# Designing a nanobody against an Hpt domain-containing protein

The target is an Hpt domain-containing protein from Hyphomicrobiales.

Target sequence: MASAAVLEIEDHMNPHAVQPQASGRPVDLVHLSRFTLGDDKLQREVLQLFRVQANLFLERLESAGDVTKWHEAAHTIKGSARGIGAWSVAKAAEGAEQLNGPASQRAAEALDALRSAVCDATKYIDRLLAEH

Starting nanobody, numbered sequentially along the chain: QVQLVESGGGLVQPGGRLRLSCAASGFTFSKSNMQWYRQSPGTERELVAAISSDGGKIDYGDSVKGRFTISRDNAKTTVYLEMNSLKPEDTATYYCSAFIEFYIYWGRGTQVTVSS

A model of the two together, with the target as the first chain:
């Protein structure tokens, strides 16, 4: 019985984030391992959930009709990405979140950057999940 | 709703001991890894100890290794931190945390003060 706590990210007390290390990988496995403690089953579950959530909210961002929906989708992707250590996705989502909605002159550029980052993270996650 | 409630903090002399408890509710405790973190004013929150859902894997921060012991009771949905040989540098707010799915939840913390 998993709670929908993943989608309720706005009221969490954030720790002082460990400074992101540029690992060259789309997902910072050192960050993730702090919480999974080498539990491969848990790691697989978390990566699967991120994959689904990131793509869902990317679609919502792409179809956002106003500033509020735009910010909500971008904010959700950013929070989820920071949770698992997908730092490039988080950075791209933050870039989109800073815009004044889908009518912004740079909205297409922000969507392209985020889509690319999510694609890279998804390919990496697929490889991890295939390896067992 | 996820809740994590720490207790057992207090004032203790150097060399003393304390036992912290974290009562958890609102999620499947037996499937969740649990952690203790601590933070002193002006510093970043640091890992103190982590324990896997079944208790089979444990990790400690370097500064507490050999002095602190993390444990859990899945029937009581509670995680514990036994702190022995306490030092002034262990003075901090201690936070219980849970990583559920890909999100981190935090308790409000309990203060531990080690001074003579």
């Amino acid at each position: 019985m998993a709670s929908a706590a993943v989608l309720e990210i706005e009221d969490h007390m954030n720790p002082h984030a460990v400074q992101p290390q540029a690992s060259g990988r789309p997902v910072d496995l050192v960050h993730l391992s702090r919480f999974t403690l080498g539990d491969d089953k848990l790691q697989r579950e978390v990566l699967q959930l991120f994959r689904v959530q990131a793509n869902l909210f990317l679609e919502r961002l792409e179809s956002a009709g106003d500033v509020t929906k735009w910010h909500e989708a971008a904010h959700t992707i950013k929070g989820s990405a920071r949770g698992i250590g997908a730092w490039s996705v988080a950075k791209a989502a933050e870039g989109a979140e800073q815009l004044n909605g889908p009518a912004s002159q740079r909205a297409a550029e922000a969507l392209d950057a985020l889509r690319s980052a999510v694609c890279d993270a998804t390919k990496y996650i697929d490889r991890l999940l295939a390896e067992h | 709703q996820v809740q994590l409630v720490e207790s057992g903090g207090g004032l203790v002399q150097p060399g003393g001991r304390l036992r912290l408890s974290c009562a958890a509710s609102g999620f499947t405790f037996s499937k969740s890894n649990m952690q203790w973190y601590r933070q002193s004013p002006g510093t970043e929150r640091e890992l103190v100890a982590a324990i896997s859902s079944d208790g089979g894997k444990i990790d400690y921060g370097d500064s507490v290794k050999g002095r602190f012991t993390i444990s859990r009771d899945n029937a009581k949905t509670t995680v514990y931190l036994e702190m022995n040989s306490l030092k002034p540098e262990d003075t901090a707010t201690y936070y219980c945390s849970a990583f559920i799915e890909f999100y981190i939840y935090w308790g409000r913390g309990t203060q531990v003060t080690v001074s003579s």

All structures and binding changes described here are computed predictions, not laboratory observations.

1. What happens when the binder swaps I to D at position 51, in its CDR2 loop? The design comes out behind in the prediction, so the starting sequence remains the baseline. A charge replaces a hydrophobic side chain, but neither version docks reliably, so contacts cannot explain the loss.

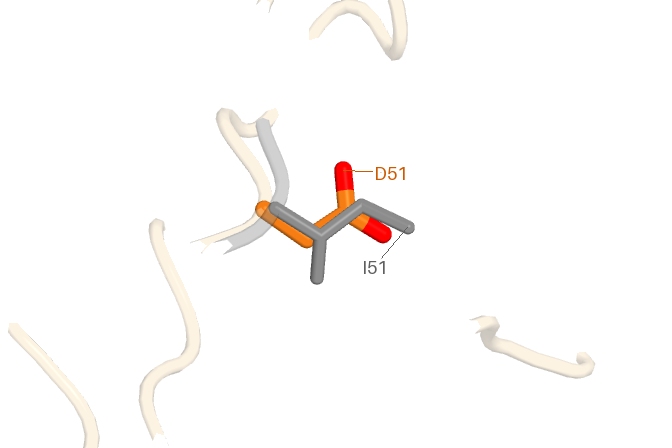
I to D at position 51, with the old binder overlaid on the new pose and no target residue near enough to draw; close-ups show old side chains in gray, new ones in orange and target residues in blue. Throughout, dashed lines are the polar contacts of just the one model drawn; some don't hold up in repeat predictions, and the text doesn't count them.

2. How does N to S at position 33, in CDR1, fare? It is inferior by the score. The side chain shortens and stays polar, and the binder's placement is still uncertain.

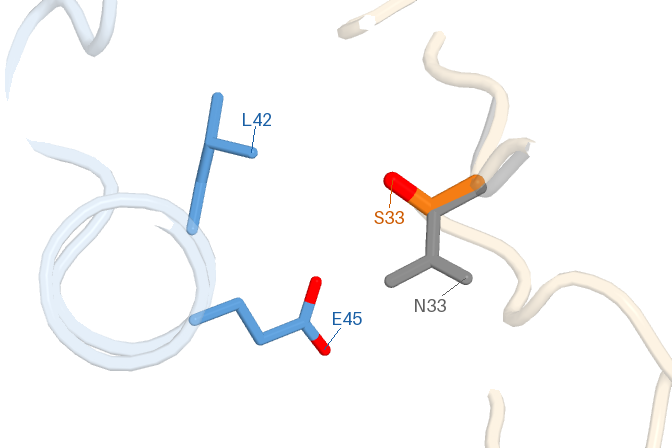
N to S at position 33 near target L42 and E45, with the old binder overlaid on the new pose.

3. What does D to H at position 59, in CDR2, do? This swap is predicted to destabilize the complex. An imidazole ring replaces a negative charge, with no dependable structure to show why that matters.

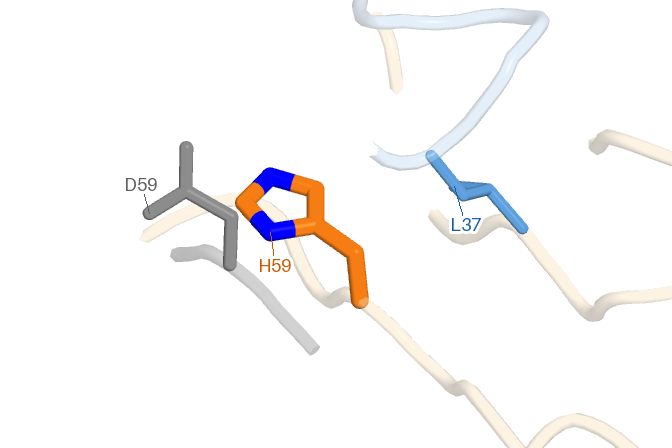
D to H at position 59, with target L37.

4. In CDR3, what follows from I to G at position 100? The design falls behind in the prediction. Glycine generally makes a loop more flexible, but without a settled pose that explanation is only a guess.

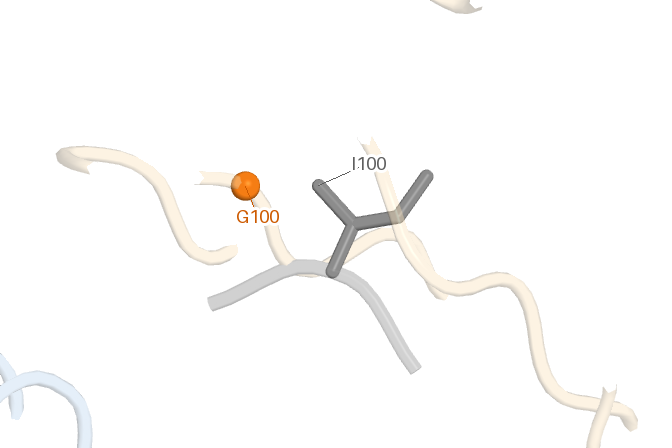
I to G at position 100, with no target residue near enough to draw.

5. How does N to L at position 33 compare with the baseline? By the score, it is inferior. Neither a smaller polar residue nor a hydrophobic one at this CDR1 site gives a trustworthy complex.

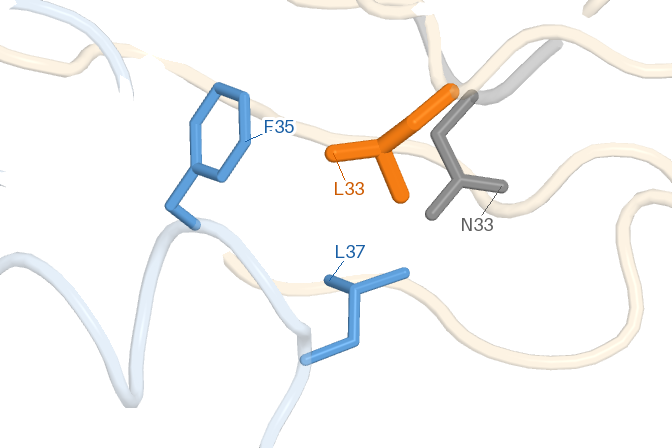
N to L at position 33 near target F35 and L37, with the old binder overlaid on the new pose.

6. What about I to W at position 51? The prediction puts it behind, and the starting sequence stays the baseline. Docking remains unresolved with the bulky ring, and so does the cause.

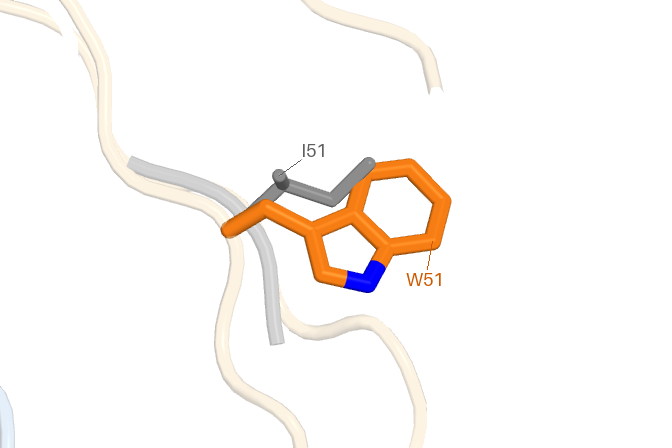
I to W at position 51, with the old binder overlaid on the new pose and no target residue within drawing range.

7. What comes of F to T at position 102, in CDR3? This design comes out far ahead in the prediction and becomes the baseline. The binder now has a well-defined pose, in which T102 rests against target L49, F50, S80 and I84 and hydrogen-bonds to S80. Threonine plausibly suits this site because it is compact, offering a methyl group to the hydrophobic helix residues and a hydroxyl to the serine.

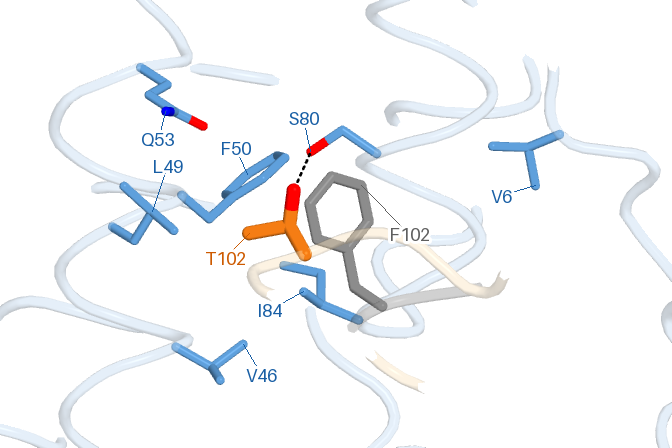
F to T at position 102, among target residues including L49, F50, S80 and I84.

8. Where does T to P at position 102 lead? It is predicted to destabilize the complex greatly. The defined pose that held threonine against target L49, F50, S80 and I84 disappears. Proline lacks the hydroxyl and constrains the backbone, and either could be responsible.

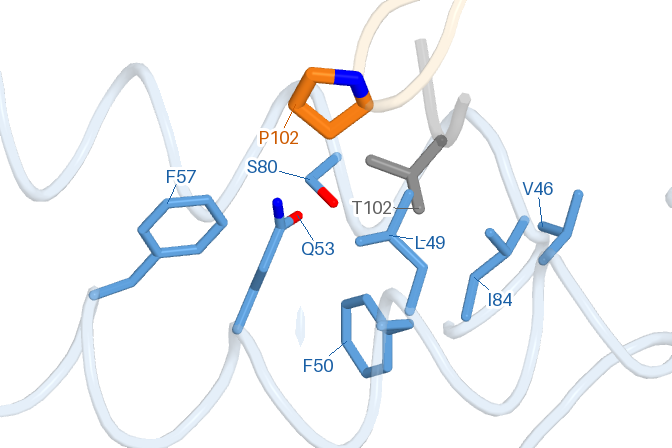
T to P at position 102, overlaid on the earlier pose near target L49, F50, S80 and I84.

9. What is the effect of S to G at position 52, in CDR2? The design is about level in the prediction and is not kept. Both residues only graze target L37, suggesting that the serine side chain contributes little. Binder K57 gains contact with L37, to no evident benefit.

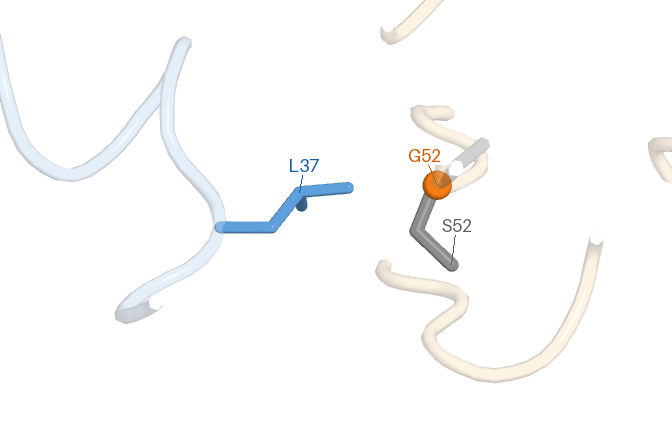
S to G at position 52, with target L37.

10. How does the complex respond to I to W at position 104, in CDR3? The design is far inferior by the score. Isoleucine lies against target F35 and G83, whereas the tryptophan version cannot be placed reliably. A glycine lets side chains approach a helix closely, and the large ring may not fit that tight space.

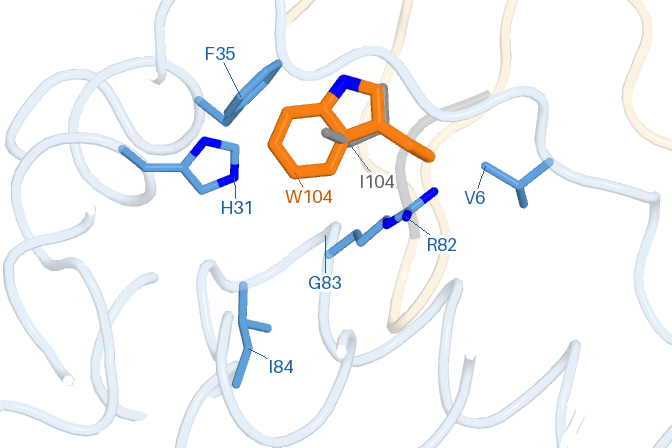
I to W at position 104, overlaid on the earlier pose near target H31, F35, R82 and G83.

11. What does S to T at position 52 bring? It comes out behind in the prediction. Threonine presses on target L37, which serine only brushes, and binder K57 also meets L37 as the pose shifts. The added methyl may nudge the binder out of a more favorable position.

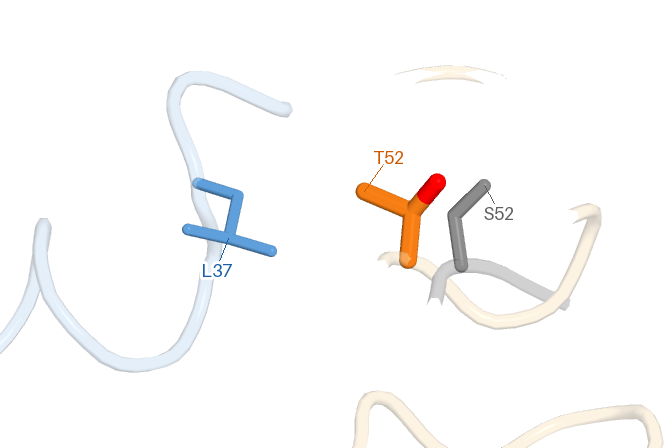
S to T at position 52, with target L37.

12. How does Y to F at position 103, in CDR3, turn out? It is predicted to stabilize the complex and joins T102 in the baseline. Both rings lie against target G79 and S80, although the pose shifts. Losing the hydroxyl may let the ring settle more comfortably on the helix, but the unchanged partners leave the reason open.

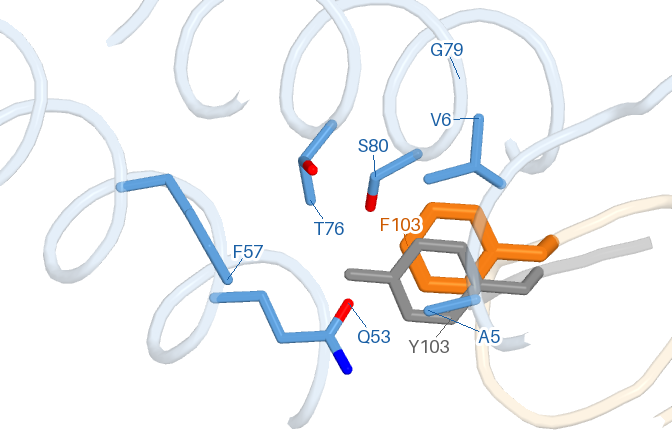
Y to F at position 103, with target residues including T76, G79 and S80.

13. What results from F to P at position 99, in CDR3? The design lands far behind in the prediction. Phenylalanine covers a hydrophobic patch of target L32, F35 and V46, and with proline no reliable pose remains. Proline probably cannot reach across the patch and may also distort the base of the loop.

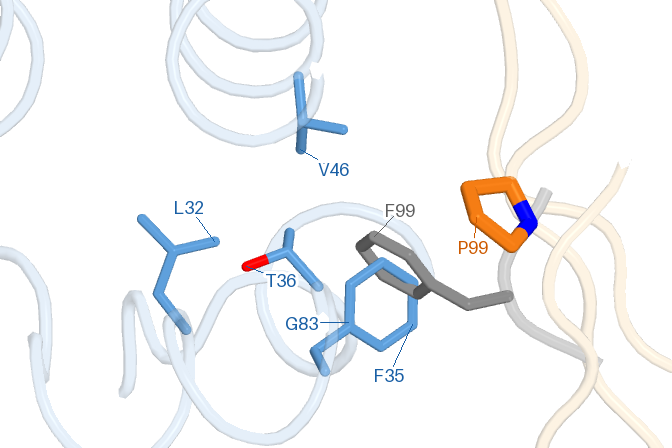
F to P at position 99, with target residues including L32, F35 and V46.

14. Where does K to H at position 57, in CDR2, stand? It is inferior by the score. Histidine sits against target L37, which lysine hardly reaches, so lost packing is not the explanation. Lysine's charge or flexibility may matter more than the closer contact.

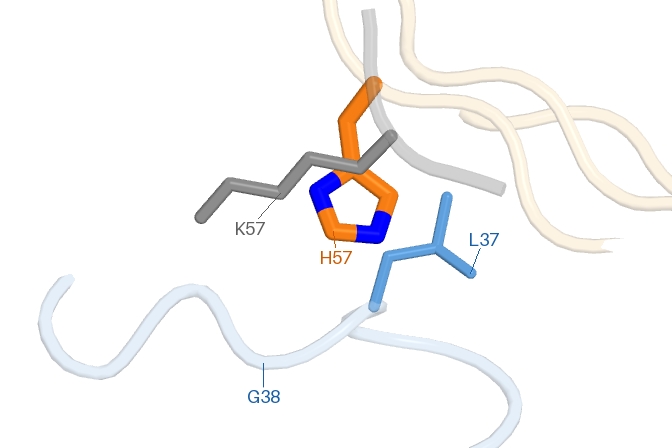
K to H at position 57, with target L37 and G38.

15. What happens with T to R at position 102? A large destabilization of the complex is predicted. In the current baseline, threonine hydrogen-bonds to target Q53 as well as S80, while nestling against L49, F50 and I84. Arginine leaves the docking uncertain, probably because a long, charged side chain fits this mostly hydrophobic site poorly.

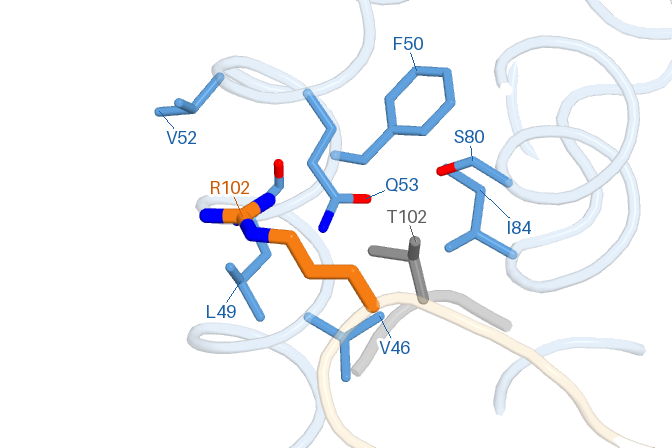
T to R at position 102, overlaid on the earlier pose near target L49, F50, Q53, S80 and I84.

16. How does F to M at position 99 fare? It is superior by the score and enters the baseline alongside T102 and F103. Methionine keeps the contacts with target L32, F35 and V46 and adds G83, while binder Y105 gains target L7. A flexible hydrophobic chain may follow this surface better than a rigid ring.

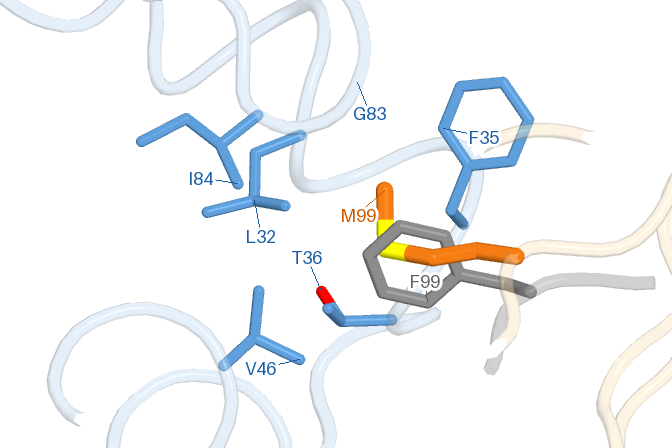
F to M at position 99, with target residues including L32, F35, V46 and G83.

17. What follows from T to L at position 102? The design comes out far behind in the prediction. Leucine touches target V46, L49, F50, Q53 and S80 but gives up I84 and both hydrogen bonds. Elsewhere, binder R45, M99 and E101 lose their packing with target M13, L32 and L49, respectively. The larger, nonpolar residue seems to loosen the wider interface.

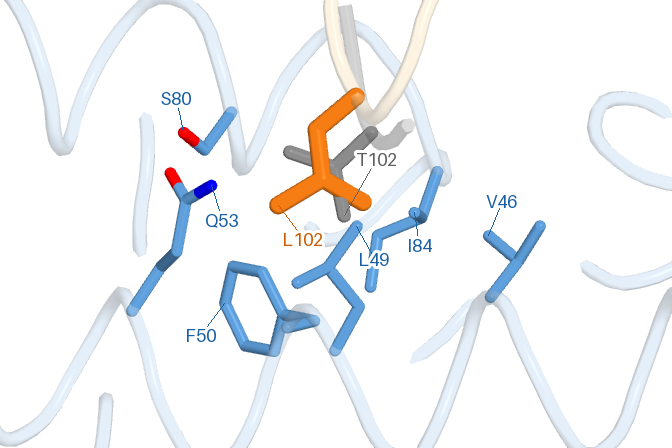
T to L at position 102, with target V46, L49, F50, Q53, S80 and I84.

18. What does T to Y at position 102 do? It is far inferior by the score, so threonine stays. Tyrosine contacts target L49, F50, Q53 and S80 but loses I84 and both hydrogen bonds. The pose shifts, parting binder R45 from target M13 and binder F103 from target T76, and breaking the bond from binder E101 to target Q53. A hydroxyl on so large a ring apparently cannot stand in for threonine's.

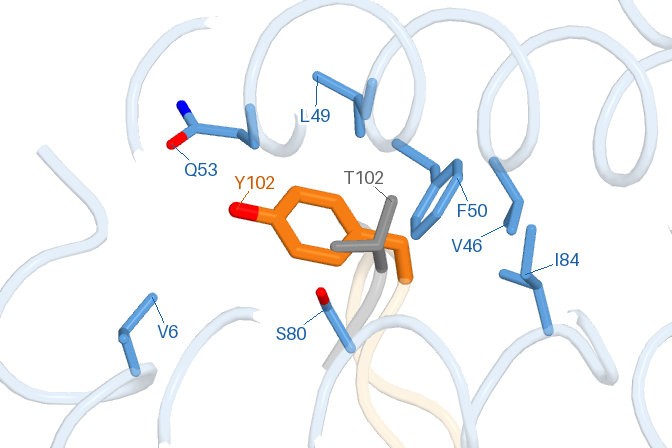
T to Y at position 102, with target residues including L49, F50, Q53, S80 and I84.

The best design overall carries F to M at position 99, F to T at position 102 and Y to F at position 103. It comes out far ahead of the start in the prediction, with a confidently modelled interface.

Final sequence: QVQLVESGGGLVQPGGRLRLSCAASGFTFSKSNMQWYRQSPGTERELVAAISSDGGKIDYGDSVKGRFTISRDNAKTTVYLEMNSLKPEDTATYYCSAMIETFIYWGRGTQVTVSS

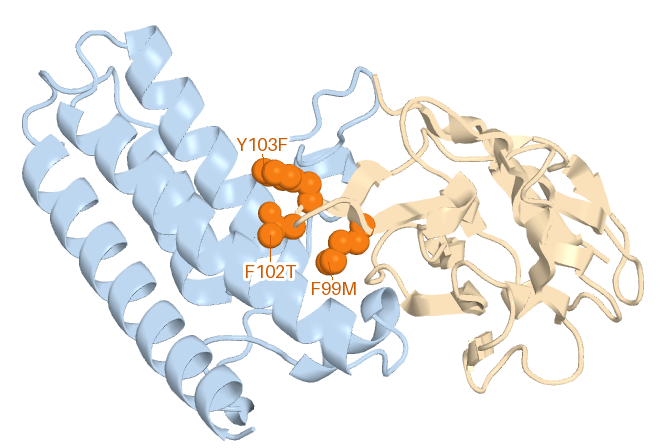
The final complex, with the target in pale blue, the binder in pale orange and the swapped side chains as orange spheres.

Against this target, the predictions favor a CDR3 that fits closely against the helices. Binder position 102 is best served by small, hydroxyl-bearing threonine, which packs with target L49, F50 and I84 and hydrogen-bonds to Q53 and S80. Position 99 favors a flexible hydrophobic chain over target L32, F35, V46 and G83. Position 103 favors a plain aromatic ring along target T76, G79 and S80, and position 104 prefers isoleucine to tryptophan beside target F35 and G83.

Around that core, binder E101 hydrogen-bonds to target Q53, and binder N33 and K57 bond to the backbone of target F35 and L37, respectively. Binder Q35 and Y37 also meet target F35, while framework residues R45, Y95 and W106 gather around target M13. Of these supporting positions, only 33 and 57 are probed by swaps.

The predictions disfavor proline at 99 or 102, large or charged residues at 102, and tryptophan's bulk at 104. They also give no reward for extra packing on target L37 from binder positions 52 and 57, so more contact alone does not make a design better.